The target is an HPt (histidine phosphotransfer) domain-containing protein from Methylobacteriaceae, possibly represented here by a single domain. Its site is a mostly helical surface, where a patch of hydrophobic and small side chains is bordered by charged ones.

Target sequence: MNELAAAEPGFTPSAVFDADALTELEGLFGRPRLMDLLGVLDREIVLRLDPPADESAQLARDAHVLVSSSGALAFGDLSSACSALEQACLRGGDIAAQLGTAVHAARHARLAIATLRGV

The binder is a nanobody, which starts as: QLQLVESGGGLVQAGGSMRLSCAASGSISNNWMGWHRQAPGKQRELVAAIAGSIIYYDDSVKGRFTISRDNTKNTVYLQMNSLKVEDTAVYYCARAVLTGLRLPAYWGQGTQVTVSS

Residues are numbered sequentially along each chain, not by an antibody scheme. All structures and effects on binding described here are inferred by computation, not measured.

In the starting design, binder Trp32 in CDR1 lies against target Phe29 and Ala72, while binder Ile54 in CDR2 sits among target Leu37, Val40, Leu41, Ser69 and Leu73. Binder Asn30 and Ser53 hydrogen-bond to target Ser68 and Ser69, respectively, and binder Tyr56, Tyr57 and Asp59 gather around target Arg33.

The first variant combines Asn31Arg, Tyr56Asn, Tyr57His and Thr99Leu in the binder, for a large predicted loss against the start. No reliable complex emerges. Positions 31 and 99 had no steady contact, whereas Tyr56 lay against target Phe29 and Arg33 and Tyr57 made a backbone hydrogen bond to that arginine. The CDR2 changes are thus plausible causes, though neither is isolated.

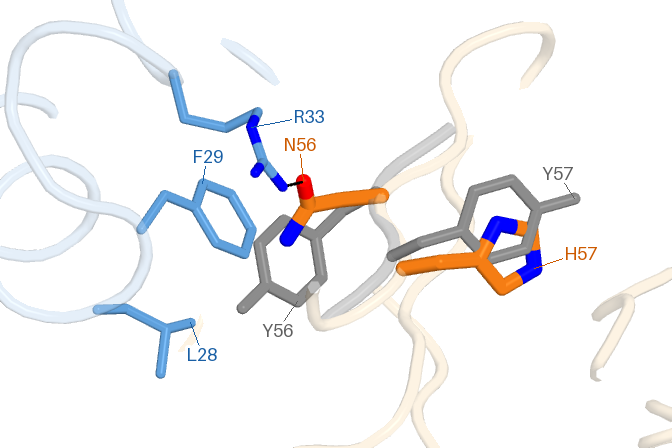
Binder changes Tyr56Asn and Tyr57His, with old side chains in gray, new ones in orange, and target Leu28, Phe29 and Arg33 in blue. Only one of the repeated predictions is pictured each time, with dashes for its possible hydrogen bonds; the description keeps to bonds found in a majority of the models.

Tyr56Val, made alone, comes out behind the starting design in the prediction. Valine still meets target Arg33 and reaches Leu37, but gives up Phe29, and binder Ile54 loses its contact with target Leu73. A short, branched side chain apparently cannot cover the surface that the aromatic ring spans.

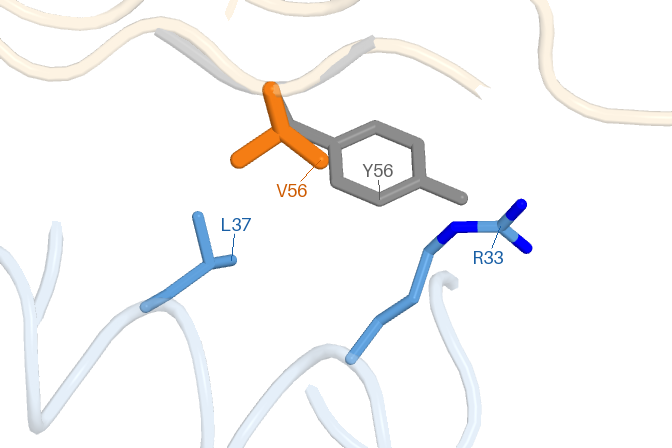
Tyr56Val beside target Arg33 and Leu37, with the old binder laid onto the new pose.

Leu101Gly, in CDR3, gives a predicted gain over the start. Leucine only grazed target Glu24 and Leu25, and glycine lies lightly along Asp18, Asp20, Ala21 and Glu24. Elsewhere, binder Ser53 gains a hydrogen bond to target Glu44, while binder Leu98 leaves target Ala72. Shedding a poorly buried hydrophobic group may let the loop settle beside this acidic edge. The change is carried forward.

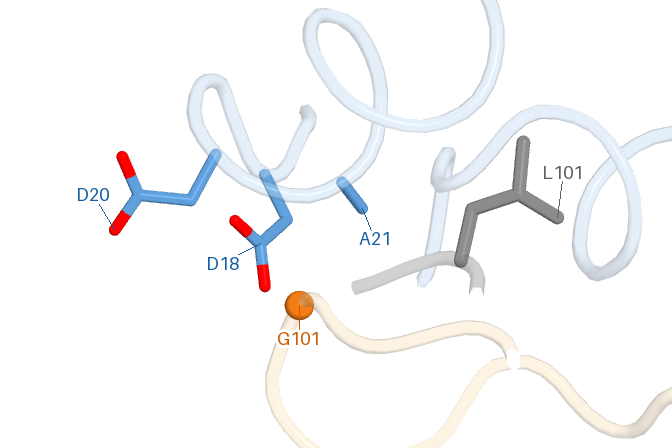
Leu101Gly near target Asp18, Asp20 and Ala21, with the old binder superimposed on the new pose.

Together, Ala51Tyr, Ile55Met, Tyr56Gly and Leu98Phe are predicted to be severely damaging relative to the best design so far. The binder cannot be placed with confidence. It loses the ring that covered target Phe29 and Arg33, while gaining bulk at position 51, near target Ser69 and Ala72, and at 98, beside target Ala21 and Ala74. Lost packing and crowding could both contribute.

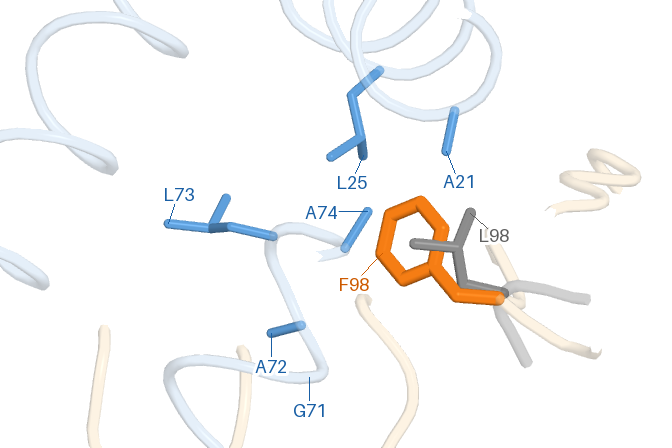
Leu98Phe among target Ala21, Leu25 and Gly71 through Ala74.

Pairing Ala51Phe with Tyr57Asn in CDR2 makes predicted affinity much lower, and leaves the binding arrangement uncertain. Ala51 was just within reach of target Ser69 and Ala72, where a phenyl ring may not fit. The bond from Tyr57 to target Arg33 used the backbone, which asparagine retains, although a new side chain could shift it. The two effects cannot be separated.

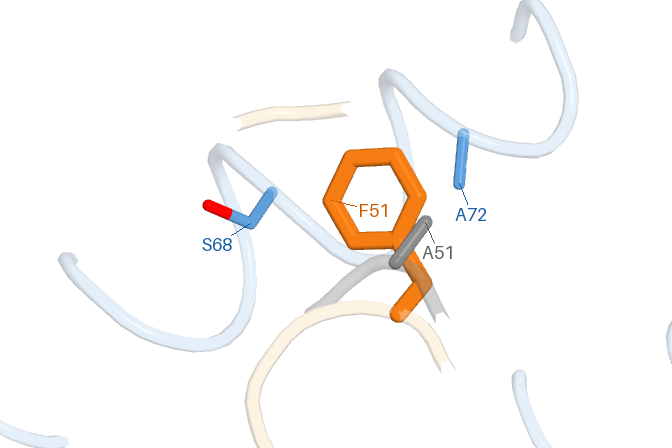
Ala51Phe beside target Ser68 and Ala72.

A variant carrying Ala51Gln, Ser53Leu, Leu98Ile and Gly101Tyr is predicted to be deleterious. Leu53 reaches target Val65 but lacks serine's side-chain hydrogen bonds to Glu44 and Ser69. Gln51 rests against target Ala72, Ile98 meets target Ala21, Glu24 and Leu25, and Tyr101 finds no steady partner. Binder Ile54 also loses target Leu41, and binder Tyr57 its bond to target Arg33, suggesting that CDR2 is less well seated.

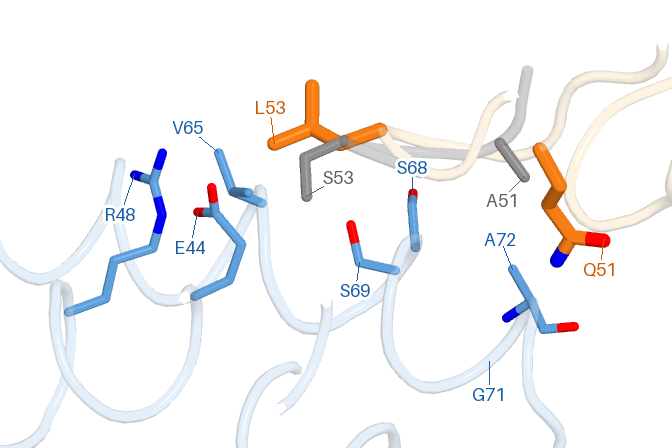
Ser53Leu and Ala51Gln with target residues including Glu44, Val65, Ser69 and Ala72.

Leu98Tyr on its own comes out far behind in the prediction. This CDR3 leucine fitted against target Ala21 and Ala74, and with tyrosine there is no dependable model of the complex. The longer, rigid ring and its hydroxyl may suit this nonpolar spot poorly.

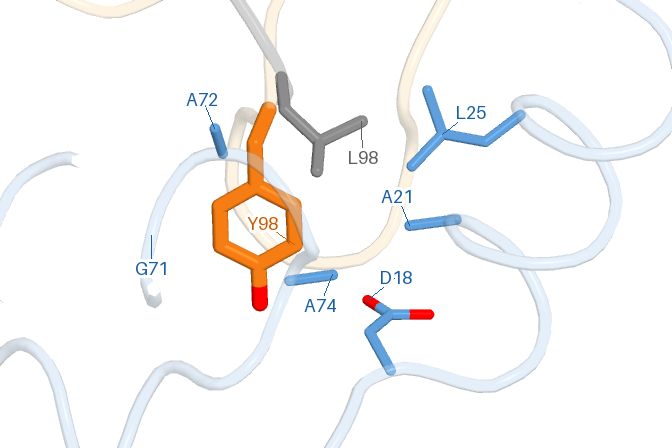
Leu98Tyr with target residues including Asp18, Ala21, Leu25 and Ala74.

In CDR1, Ser29Glu is predicted to be beneficial. Serine had no lasting contact, whereas the longer glutamate just reaches target His64, a possible hydrogen-bond partner for its carboxylate. Binder Leu98 also adds contacts with target Leu25 and Ala72, so the benefit may be partly indirect. Glu29 joins Gly101 in the best design so far.

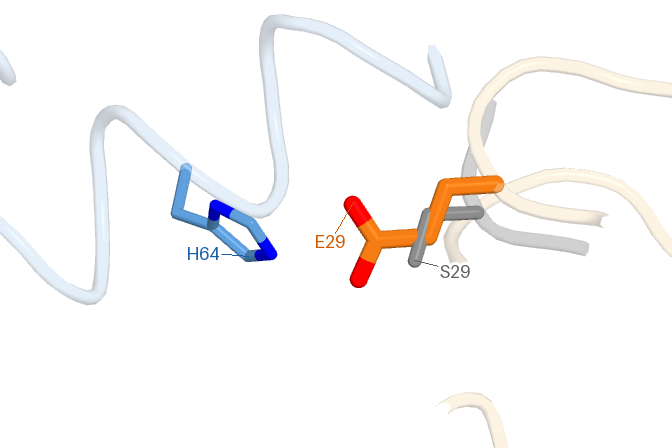
Ser29Glu beside target His64.

Leu103Asn, in CDR3, brings a large predicted loss. Leucine brushed target Glu24, Leu25 and Leu28, but asparagine stays near only Glu24. The binder also loses the hydrogen bond from Asn30 to target Ser68, the contact of framework Leu46 with target Leu28, and the packing of Ser53 against target Glu44. Even a light hydrophobic contact may help orient the whole binder.

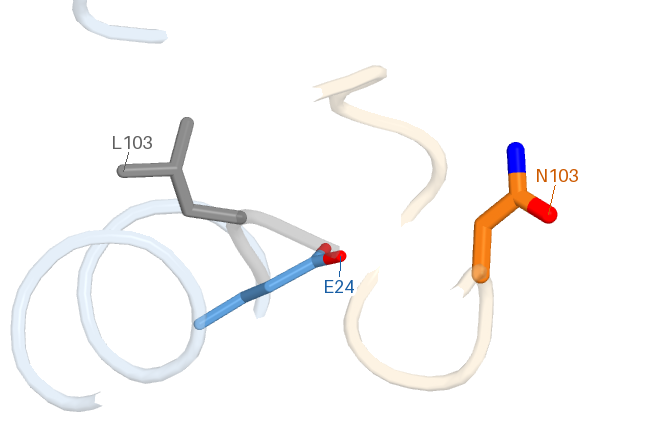
Leu103Asn near target Glu24, with the old binder laid onto the new pose.

Leu98Tyr, now made in the design containing Glu29, is again predicted to be strongly deleterious. This time the tyrosine can be placed: it hydrogen-bonds to target Asp18 and keeps Ala21 and Ala74, but loses Leu25 and Ala72. Packing shifts elsewhere, and target Arg33 loses both its hydrogen bond to binder Tyr57 and its salt bridge with binder Asp59. Accommodating the ring seems to cost more than the new bond returns.

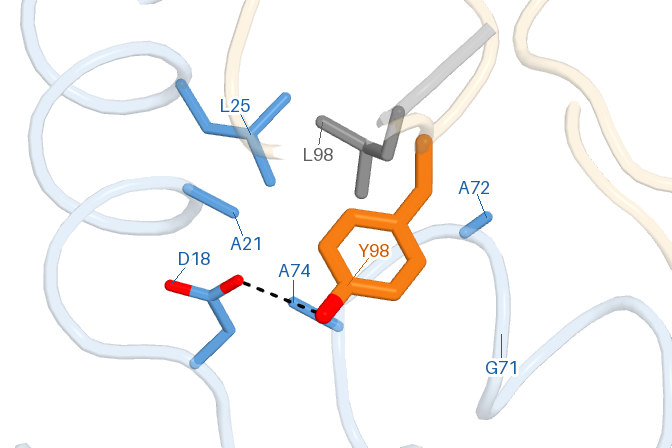
Leu98Tyr amid target Asp18, Ala21, Leu25, Gly71, Ala72 and Ala74.

With Trp32Arg in CDR1, predicted affinity is far lower. Tryptophan lay against target Leu25, Phe29 and Ala72 and hydrogen-bonded to the Ala72 backbone. Arginine can also donate hydrogen bonds, but it substitutes a charge for a broad aromatic face in hydrophobic surroundings, which probably explains why no convincing complex is found.

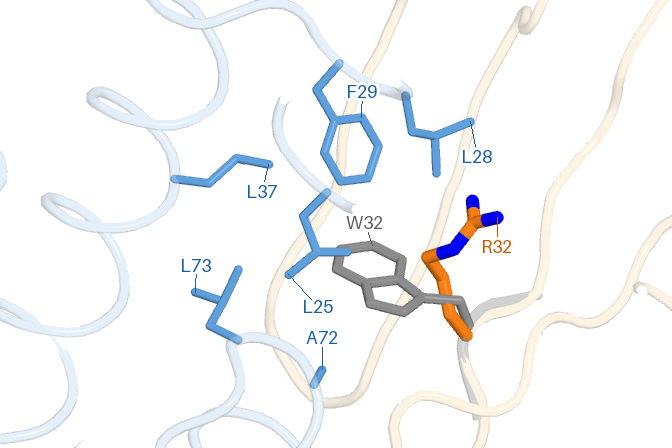
Trp32Arg near target Leu25, Phe29 and Ala72, with the variant laid onto the earlier design's pose.

The combination of Ala51Gly, Tyr57Phe, Gly100Glu and Arg102Leu falls far behind in the prediction. Leu102 gains a backbone hydrogen bond to target Glu24, but Phe57 lacks the one to target Arg33. Binder Ser53 parts from target Glu44, and binder Ile54 from target Leu41. Glu100 makes no steady contact and might be repelled by target Asp18, which the glycine skimmed. No single change can be blamed.

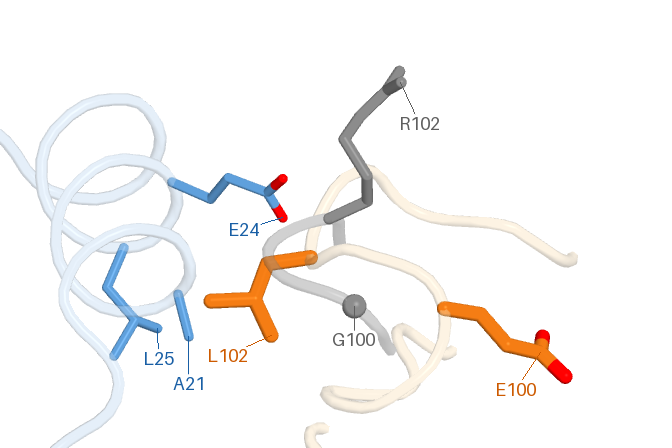
Arg102Leu and Gly100Glu near target Ala21, Glu24 and Leu25, with the old binder overlaid on the new pose.

Arg102Gly alone is predicted to be highly damaging. Arginine made only glancing contact with target Glu24, and in the variant the backbones of binder Gly100, Gly101 and Gly102 all hydrogen-bond to that residue. These contacts do not explain the result. Removing a positive charge near an acidic surface, as Arg102Leu also does, may matter, and a run of glycines may be too flexible.

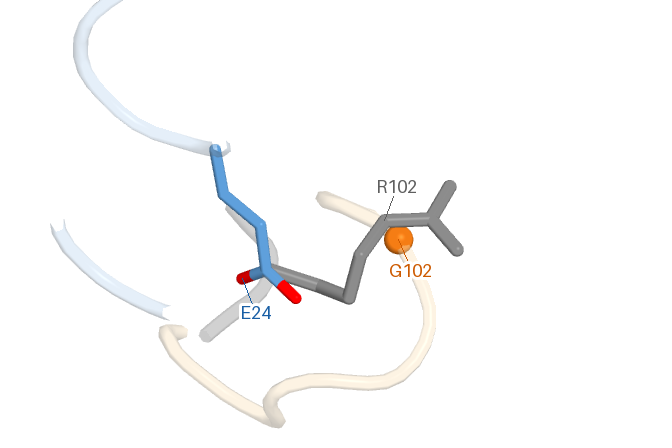
Arg102Gly beside target Glu24, with the old binder laid onto the new pose.

Ser53Ala with Thr99Ser comes out ahead in the prediction. Ala53 gives up the hydroxyl's hydrogen bonds to target Glu44 and Ser69, yet still rests against Glu44 and keeps its backbone bond to Ser69. Perhaps those hydroxyl bonds scarcely repaid the cost of shedding water. Binder position 99 has no steady contact before or after. Hydrogen bonds form from binder Glu29 to target His64 and from the Gly101 backbone to target Asp18, while binder Trp32 and Leu98 lose some packing. Both changes are kept, their separate contributions unknown.

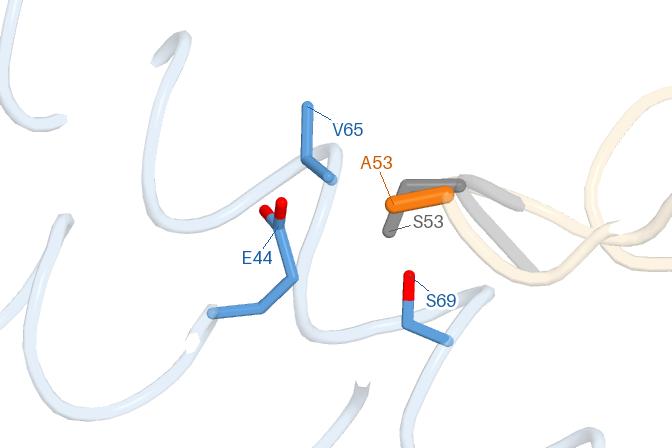
Ser53Ala with target Glu44, Val65 and Ser69.

Tyr56Ile and Leu98Arg together produce a large predicted loss, with no trustworthy placement of the binder. One removes the ring from target Phe29 and Arg33, as valine did earlier. The other puts a long, charged side chain where leucine met target Ala21 and Ala74. Either could be costly.

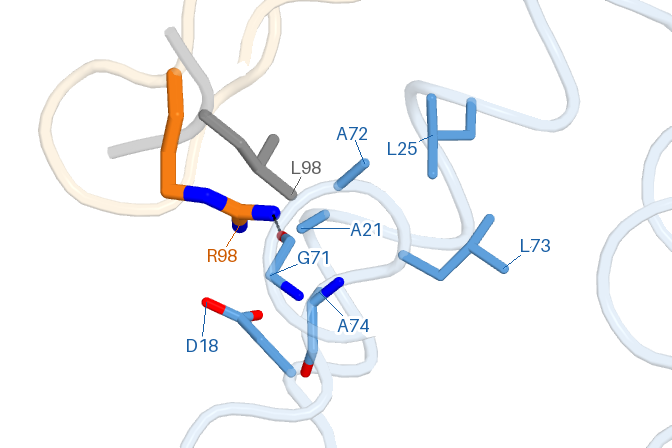
Leu98Arg among target Asp18, Ala21, Leu25 and Gly71 through Ala74.

Ala105Tyr, in CDR3, is predicted to be neutral. Alanine had no steady partner, and tyrosine reaches target Leu28, but the backbone bond from binder Gly101 to target Asp18 disappears. The effects may offset each other, and the best design so far stays as it is.

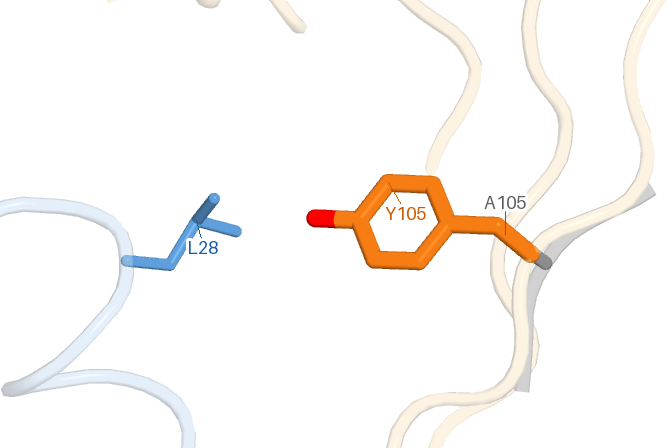
Ala105Tyr beside target Leu28.

When Asn31Tyr, Tyr56Phe, Pro104Thr and Ala105Tyr are made together, predicted affinity is higher. Phe56 preserves the contacts with target Phe29 and Arg33, suggesting that the hydroxyl is dispensable. Binder positions 31 and 104 still make no steady contact, and Tyr105 only skims target Leu28. Binder Leu98 and Leu103 both close onto target Leu25, while the Gly101 bond to target Asp18 is lost. Since Ala105Tyr alone was neutral, the gain probably involves the other changes. All four are carried forward.

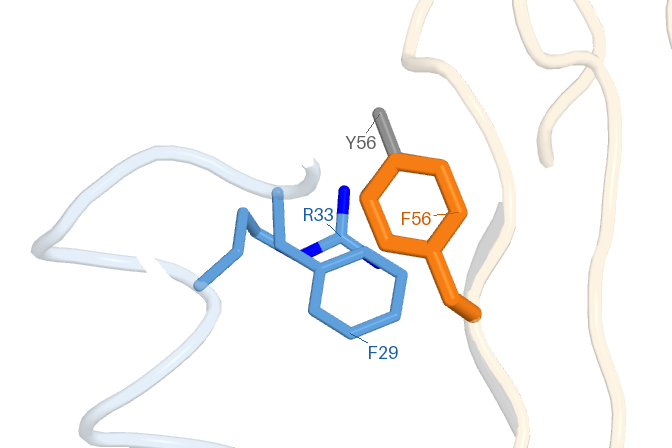
Tyr56Phe with target Phe29 and Arg33.

Leu98Met is predicted to be tolerated, with no clear gain or loss. Methionine keeps target Ala21 and Leu25 and trades Ala74 for Glu24, while binder Leu103 loses its hold on target Leu25. A flexible hydrophobic side chain of similar size appears to serve about as well as leucine, which is retained.

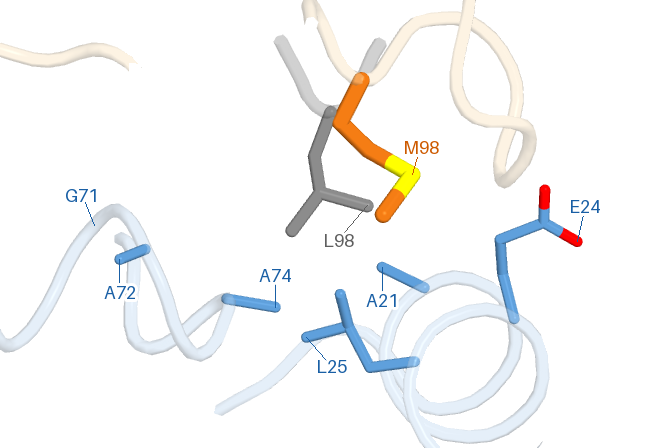
Leu98Met with target residues including Ala21, Glu24, Leu25 and Ala74.

The best design overall carries Ser29Glu, Asn31Tyr, Ser53Ala, Tyr56Phe, Thr99Ser, Leu101Gly, Pro104Thr and Ala105Tyr. It comes out far ahead of the start in the prediction, and its interface is modelled with confidence.

Final sequence: QLQLVESGGGLVQAGGSMRLSCAASGSIENYWMGWHRQAPGKQRELVAAIAGAIIFYDDSVKGRFTISRDNTKNTVYLQMNSLKVEDTAVYYCARAVLSGGRLTYYWGQGTQVTVSS

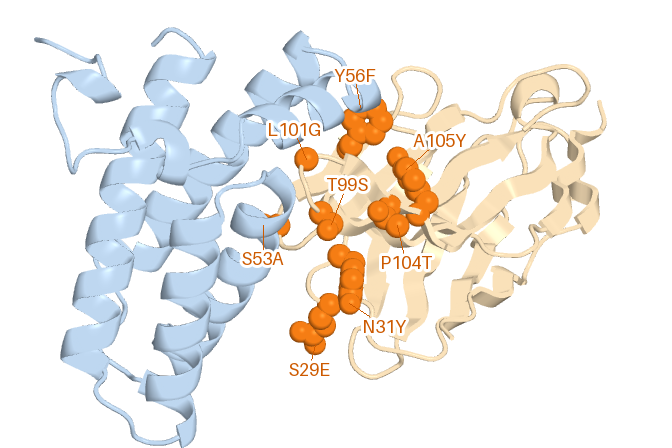
The whole final complex, with the target in pale blue, the binder in pale orange, and side chains that differ from the start as orange spheres.

Against this target, the predictions favor a hydrophobic center of well-matched shapes. Binder Trp32 covers target Phe29 and Ala72, an aromatic ring at binder position 56 spans target Phe29 and Arg33, and binder Ile54, never varied, occupies the patch around target Leu37 and Leu41. In CDR3, leucine or methionine at 98 and leucine at 103 suit the target surface formed by Ala21, Leu25 and Leu28.

Around this center, they favor small residues at binder positions 53 and 101, glutamate at 29 facing target His64, and retention of Arg102. Polar links persist from binder Asn30 to target Ser68, and from binder Tyr57 and Asp59 to target Arg33. The predictions disfavor a binder with arginine at 32, valine at 56, tyrosine at 98, glycine at 102 or asparagine at 103. Replacing binder Ala51 or Tyr57 also looks risky, although that evidence comes only from combined changes. Added hydrogen bonds are no guarantee of a predicted gain, especially when they disturb the contacts already in place.